The target is RelE, the toxin of a bacterial toxin-antitoxin addiction module. Its binding site spans several strands and the neighboring helices and loops.

Target sequence: MNIISKKTLVHFYEKHAQAKIPLEVWHADVRKAQWENSEQIKRDYASASFLHDNRVVFNIKGNDFRLIVHIDYKRKIVRVKFVGTHSEYSKINAEEI

Starting design, a 65-residue minibinder: GKEEMSEKEKEEFREFRREKIREFEAMFEEYRRSGDSKKLKEARKEYEEFKKQYEEYKKDYGISD

Predicted starting complex, target first:
């Protein structure tokens, strides 16, 4: 998948050092992935949540961090909409951001 | 469904597209210099597919240059 963008992830883990390795692993895995549907994502990431408009919520480093993406399966584009701590995630509406 | 993108998200897409184009151009220069015509042909094919997919994405999400 093409991920837009690693810079958003880098900016986050420069402020949250414990997120660096988990997000780099996530980025490397997703860059190699060829996801065609949500079932393939769920197989790779069993704790992922699926929202409307092809949004997916990933748990990063257990429950410490949340990552919300939009996925265009046809074009293989993964767009990062949000990355934050559990506390930051509790303050937003994942369906509307 | 069709998602609305913010102006920030559209700019992130434009920047990502520019970065990918630079990556392809660097590959073309390397393979041309090394004389690896097979890799050059493969990279050009990938570049055309990349351009096609990203133009379609632009249209679907209302992204201007």
């Amino acid at each position: 998948m093409n991920i837009i963008s690693k810079k958003t992830l880098v900016h986050f883990y420069e402020k949250h050092a414990q997120a660096k390795i988990p997000l780099e692993v996530w980025h490397a895995d997703v860059r190699k992935a060829q996801w065609e549907n949500s079932e393939q994502i769920k197989r790779d990431y069993a704790s992922a949540s699926f929202l409307h408009d092809n949004r997916v919520v990933f748990n990063i480093k257990g429950n410490d961090f949340r990552l919300i993406v939009h996925i265009d399966y046809k074009r293989k584009i993964v767009r990062v909409k949000f990355v934050g701590t559990h506390s930051e995630y509790s303050k937003i509406n994942a369906e509307e951001i | 469904g069709k998602e609305e993108m913010s102006e920030k998200e559209k700019e992130e897409f434009r920047e990502f597209r520019r970065e990918k184009i630079r990556e392809f151009e660097a590959m073309f220069e390397e393979y041309r210099r090394s004389g690896d015509s097979k890799k050059l042909k493969e990279a050009r094919k990938e570049y055309e597919e990349f351009k096609k997919q990203y133009e379609e994405y632009k249209k679907d999400y209302g992204i201007s240059d």

The site combines basic residues (Lys7, Arg31, Arg55, Lys74, Arg75, Arg79, Lys81) with nonpolar Ile3, Ile4 and Ile77, polar Asn2, Ser5 and His70, and acidic Asp53 and Asp72. The binder meets it with an N-terminal loop and two helices.

All structures and binding effects here are computed predictions, not measurements. Each mutant is compared with its parent, the best design so far, and its substitutions carry forward only if it becomes the new parent.

## Mutant 1

Say we engineer E9A, E12D, Y54R and E56K into the binder. Gain, loss, or no real change in predicted binding?

Result: A large loss. The mutant cannot be placed reliably on the target. E9A removes the carboxylate that pairs with target Arg79 and Lys81, and the set adds positive charge against a basic site. Either could hurt, but no substitution is tested alone.

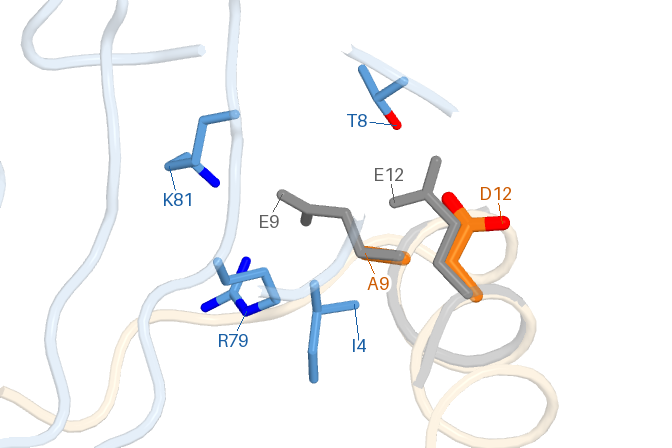
E9A and E12D overlaid on the parent's pose, with old side chains gray, new ones orange, and target Ile4, Thr8, Arg79 and Lys81 blue. Dashes in these pictures mark polar contacts in a single prediction; only those that persist from model to model count as bonds in the text.

## Mutant 2

Would the E12L mutant be expected to bind less well than the parent?

Result: Yes, less well. In the binder's first helix, Glu12 only grazes target Ile4 and Thr8. Leucine grazes the same pair plus Ser5, so the contacts do not explain the loss.

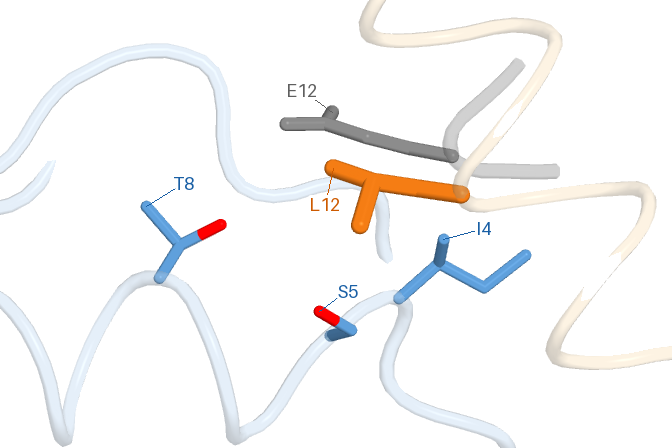
E12L beside target Ile4, Ser5 and Thr8.

## Mutant 3

Is the effect of M5I, F13W, E15N and Y61F on predicted affinity positive, negative, or null?

Result: Negative. Binder Trp13 reaches target Ile77 as well as Ile4, but Ile5 only brushes target Arg79, Asn15 lacks the salt bridge to Lys7, and Phe61 gives up the His70 contact and Asp72 hydrogen bond. The binder shifts, and its Glu3 loses target Arg55. The lost polar pairings may outweigh the added packing.

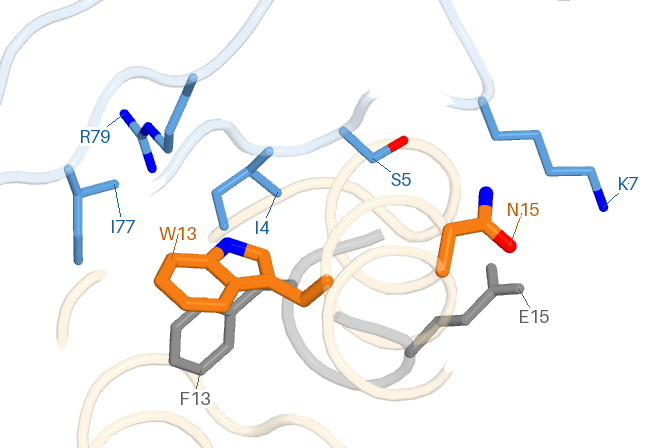
F13W and E15N with target Ile4, Ser5, Lys7, Ile77 and Arg79.

## Mutant 4

Claim: the M5D, E12F, Y54F, E56W mutant and the parent are predicted to bind about equally. True or false?

Result: False; the mutant does far worse. No dependable binding arrangement emerges. Binder Met5, which lies against target Arg79, becomes short and charged, while two peripheral glutamates become bulky aromatics. The individual effects cannot be separated.

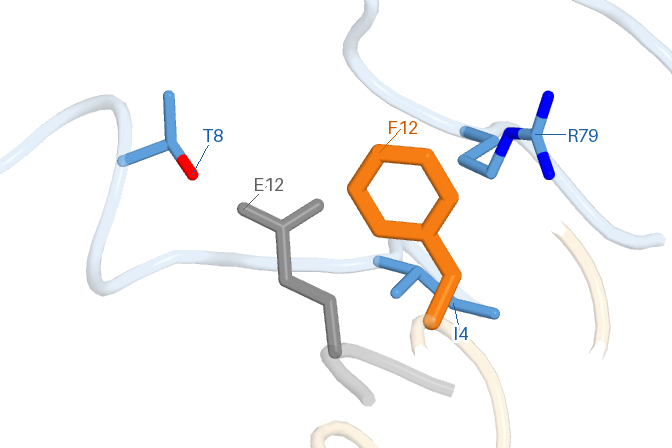
E12F with target Ile4, Thr8 and Arg79.

## Mutant 5

Can the E3S, E9G, E12P, F13Y mutant out-bind the parent in the prediction?

Result: No, it falls short. Binder positions 3 and 9 lose their salt bridges to the target's Arg55, Arg79 and Lys81 cluster. The binder docks differently, its residue 13 leaving target Ile4 for Ile21, Pro22 and Val25. Glycine and proline may also weaken the first helix.

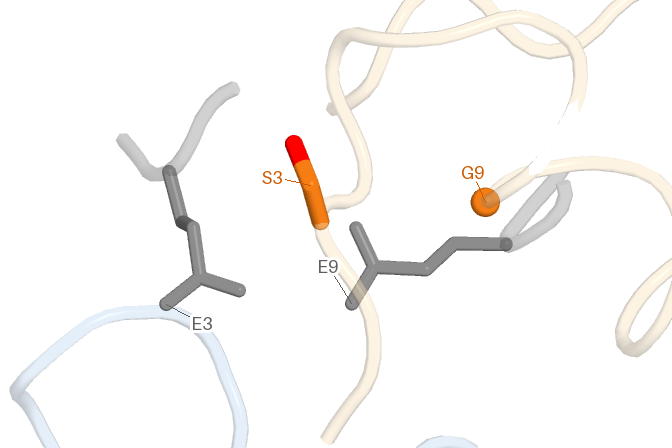
E3S and E9G, with the parent overlaid on the new pose and no target residue near enough to draw.

## Mutant 6

Say we engineer Q53N into the binder. Gain, loss, or no real change in modelled binding?

Result: A gain, making this the new parent. In the second helix, binder Gln53 rests against target Arg75. Asparagine keeps that contact and adds a hydrogen bond to the Arg75 backbone, perhaps because its shorter side chain positions the amide better. Binder Glu56 also settles against Arg75, although Tyr61 loses its hydrogen bond to target Asp72.

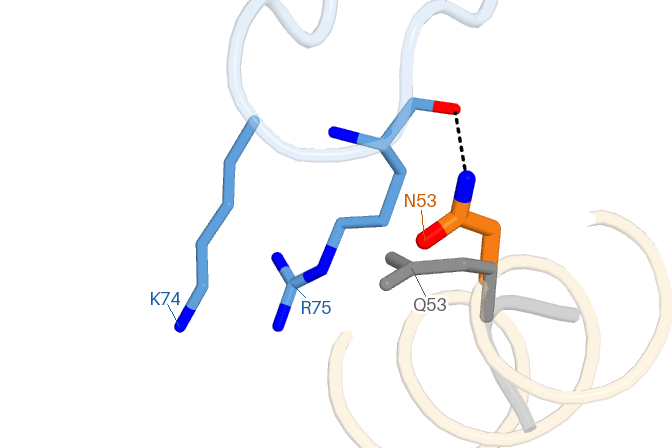
Q53N beside target Lys74 and Arg75.

## Mutant 7

Would the E56R mutant be predicted to bind less well than the parent?

Result: Yes, less well. Binder Glu56 forms a salt bridge with target Arg75. Arginine still touches Arg75 but sets one positive charge beside another, a likely source of the penalty. Binder Tyr61 also loses contact with target His70.

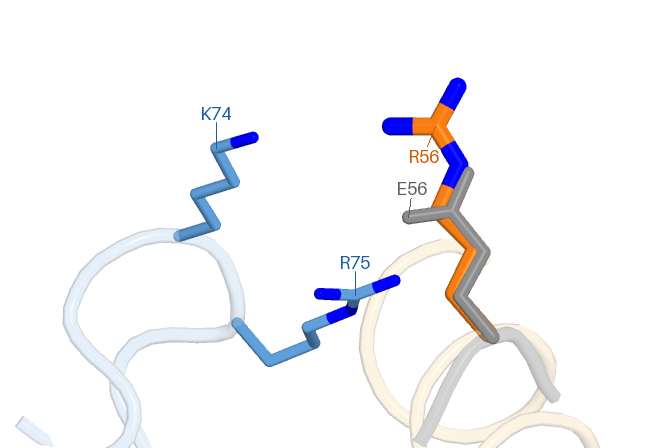
E56R beside target Lys74 and Arg75.

## Mutant 8

Is the effect of Y57S on computed affinity positive, negative, or null?

Result: Negative. From the second helix, binder Tyr57 nestles against target Asp72, Arg75 and Ile77 and hydrogen-bonds to Arg79. Serine retains only the Arg75 contact, and is probably too short to replace the ring and its distant hydroxyl. New contacts from binder Tyr61 to target Asp72 and Ile77 do not make up the difference.

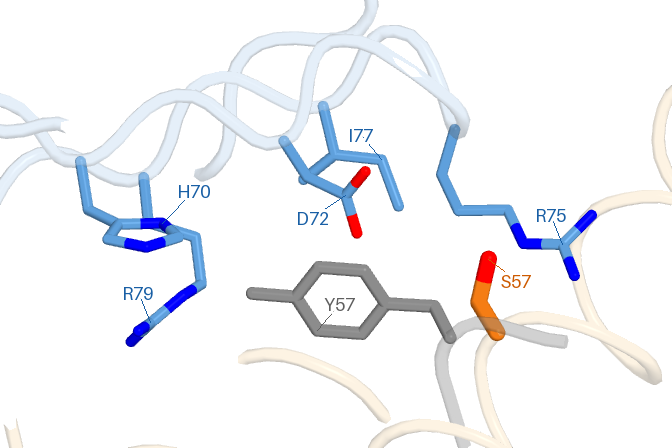
Y57S among target His70, Asp72, Arg75, Ile77 and Arg79.

## Mutant 9

Claim: the E15W, N53F mutant and the parent have about equal predicted affinity. True or false?

Result: False; the mutant is far worse, and its placement is uncertain. In the parent, Glu15 pairs with target Lys7, and Asn53 hydrogen-bonds to the target's Arg75 backbone. Bulky aromatics remove that charge and that amide, and may also crowd the interface.

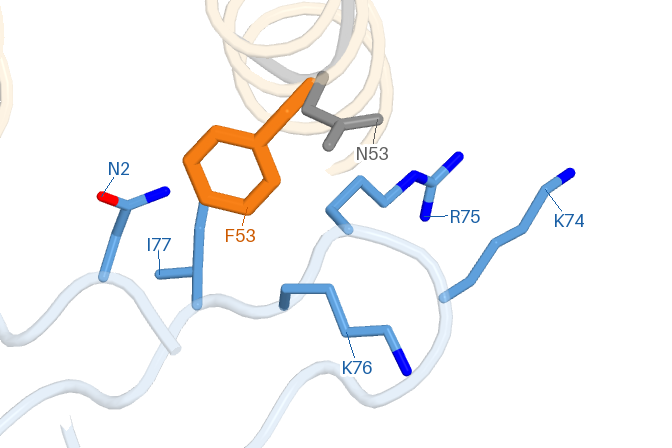
N53F overlaid on the parent's pose, near target Asn2, Lys74, Arg75, Lys76 and Ile77.

## Mutant 10

Can the G1R, N53A, E56G, Y61I mutant be expected to out-bind the parent?

Result: No, it falls far short, with no trustworthy model of the complex. The set strips two binder side chains that engage target Arg75, Asn53 and Glu56, and replaces the Tyr61 ring beside target His70. Their combined loss plausibly loosens the second helix's hold.

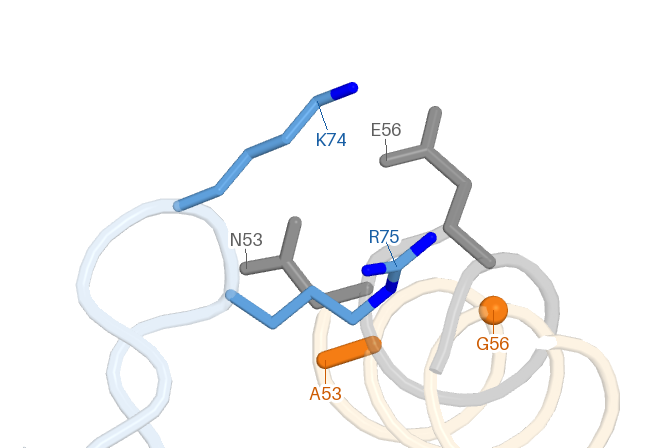
N53A and E56G with target Lys74 and Arg75.

## Mutant 11

Say we introduce E3Y, E15Q, K20N and Y57W. Gain, loss, or no real change in predicted binding?

Result: A large loss, and the new contacts cannot be assigned. K20N removes a positive charge near target Arg31, but E3Y and E15Q remove the acids that pair with target Arg55, Arg79, Lys81 and Lys7. Tryptophan may also fit poorly in place of binder Tyr57.

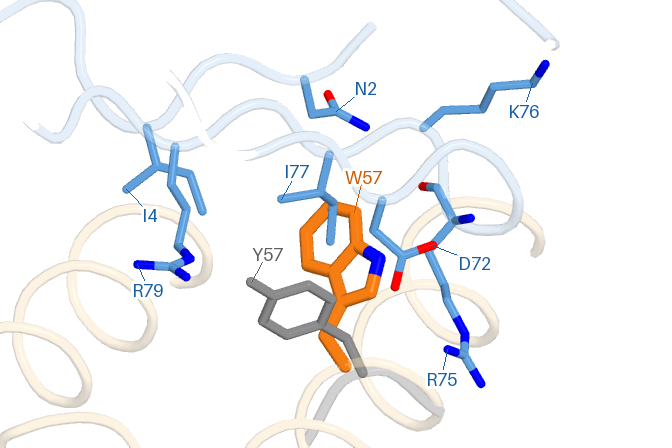
Y57W overlaid on the parent's pose, with target residues including Asp72, Arg75, Ile77 and Arg79.

## Mutant 12

Would the F50T mutant be expected to bind less well than the parent?

Result: No, about as well, so the parent stays. Binder Phe50 only brushes target Asn2, and threonine makes no lasting contact. Binder Tyr54 now meets target Asn2 and Ile77 while Tyr61 leaves target His70, changes that may offset each other.

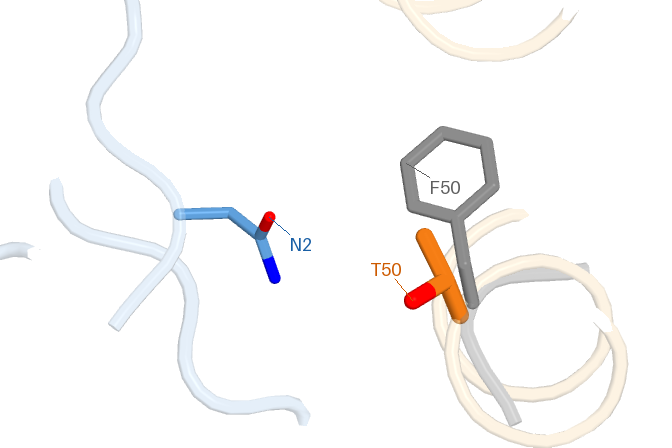
F50T beside target Asn2.

## Mutant 13

Is the effect of E4R and F13A on predicted affinity positive, negative, or null?

Result: Positive, and this mutant becomes the parent. Binder loop position 4 has no stable target contact before or after. Ala13 only grazes target Ile4, which Phe13 presses against in the old parent, while binder Phe50 gains contact with target Asn2. Less bulk might let the helices settle better, but the contacts offer no clear explanation, and neither substitution is isolated.

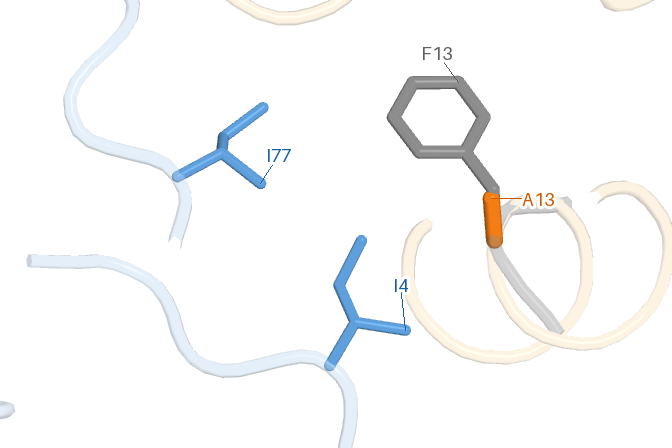
F13A beside target Ile4 and Ile77.

## Mutant 14

Claim: the F16W, N53W mutant and the parent bind about equally in the model. True or false?

Result: False; the mutant is far worse. Like Phe16, binder Trp16 touches target Asn2 and Ile4, but it trades packing against Ile3 for a backbone hydrogen bond. Where binder Asn53 simply rests on target Arg75, Trp53 hydrogen-bonds to its backbone and reaches target Asn2 and Ile77. However, binder Tyr57 loses its Asp72 contact and Arg79 hydrogen bond, and Phe50 loses Asn2, suggesting that the large rings displace useful neighbors.

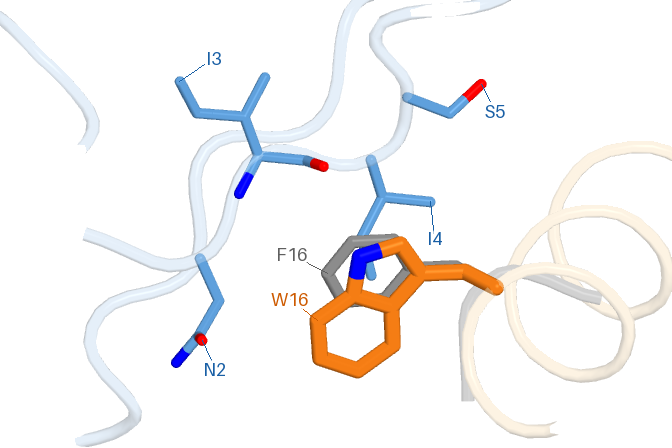
F16W beside target Asn2, Ile3, Ile4 and Ser5.

## Mutant 15

Can the G1K, K2R, E15D, E19Y mutant beat the parent's predicted binding?

Result: No, it ties and is not kept. Binder positions 1 and 2 at most graze target Asp53 in either design. Positions 15 and 19 both lose salt bridges to target Lys7, suggesting that these pairs are dispensable or that the other changes compensate.

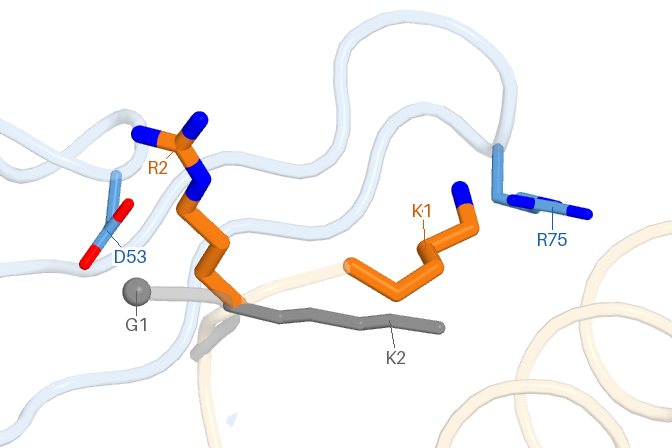
G1K and K2R, with the parent overlaid on the new pose and target Asp53 and Arg75 drawn.

## Mutant 16

Say we build in R17F, K52R, Y54M and S64P. Gain, loss, or no real change in computed binding?

Result: A gain, and all four pass into the new parent. In the first helix, binder Arg17 has no persistent target contact, whereas Phe17 lies against target Ile4 and Ile77. The other three positions have no settled contact before or after. Covering the two isoleucines with a nonpolar ring is a plausible cause, though R17F is not tested alone. The gain comes despite a lost salt bridge between binder Glu23 and target Arg31.

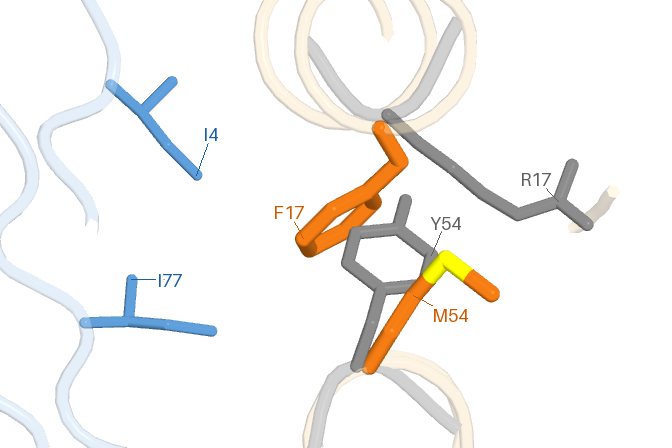
R17F and Y54M with target Ile4 and Ile77.

## Mutant 17

Would the E56L mutant be predicted to bind less well than the parent?

Result: No, about as well, and Glu56 stays. Leucine exchanges the salt bridge to target Arg75 for packing against it. Together with E56R, this suggests that avoiding a positive charge here matters more than keeping a negative one.

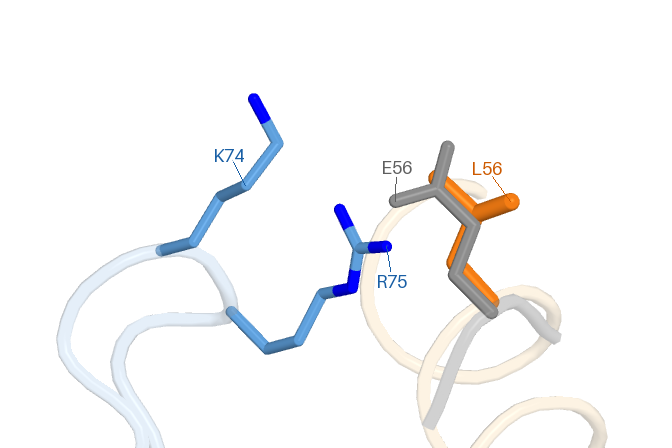
E56L beside target Lys74 and Arg75.

## Mutant 18

Is the effect of E15D, F16M, F17L and Y61D on modelled affinity positive, negative, or null?

Result: Strongly negative. Binder Asp15 keeps the salt bridge to target Lys7, but Met16 loses target Ile3, Leu17 no longer holds Ile4 or Ile77, and Asp61 gives up His70 and Asp72. Removing three aromatic rings together probably costs too much packing.

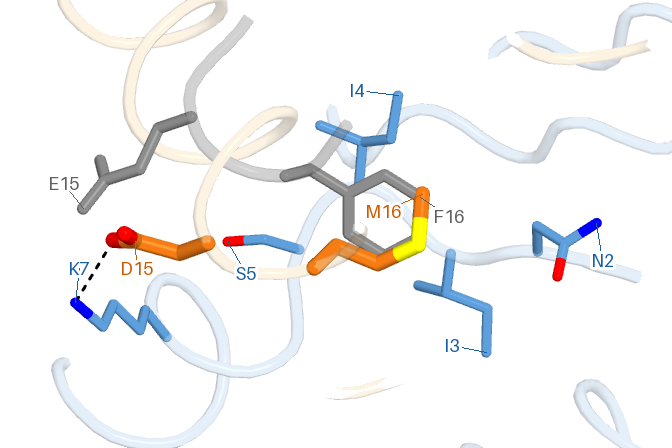
F16M and E15D with target Asn2, Ile3, Ile4, Ser5 and Lys7.

## The best design

Mutant 16 is the best overall, carrying E4R, F13A, R17F, K52R, Q53N, Y54M and S64P. It is predicted to bind far better than the starting design, with a confidently modelled interface.

Final sequence: GKERMSEKEKEEAREFFREKIREFEAMFEEYRRSGDSKKLKEARKEYEEFKRNMEEYKKDYGIPD

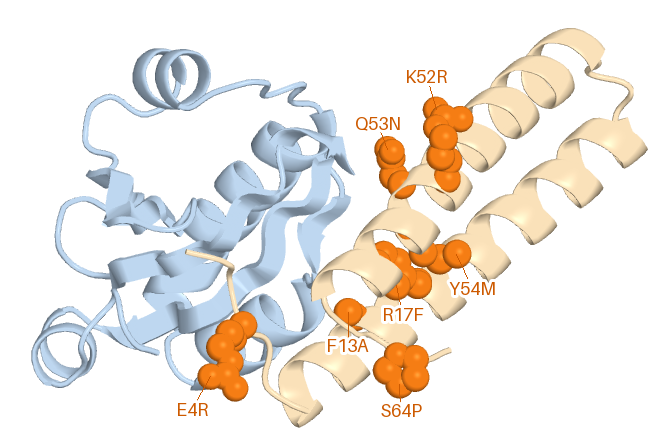
The final complex, with the target pale blue, the binder pale orange, and side chains that differ from the start as orange spheres.

## What this target wants

The predictions favor acidic side chains facing the target's basic cluster. Binder Glu3 pairs with Arg55, Arg79 and Lys81, Glu9 joins it at the latter two, and Met5 rests against Arg79. The bridges from binder Glu15 and Glu19 to target Lys7 appear less important.

They also favor aromatic rings over the target's strands: binder Phe16 on Asn2, Ile3 and Ile4, Phe17 on Ile4 and Ile77, Tyr57 between Asp72, Ile77 and Arg79, and Tyr61 at His70 and Asp72. Of these, only Tyr57 is tested alone. Around target Arg75, binder position 53 does better with asparagine than glutamine, position 56 accepts glutamate or leucine, and Asp60 supplies a salt bridge. Binder position 13 needs no ring.

The predictions disfavor leucine at binder position 12, arginine at 56 and serine at 57. With less certainty, since the substitutions come in groups, they also argue against bulky aromatics at 53 and against removing the acids at 3 and 9.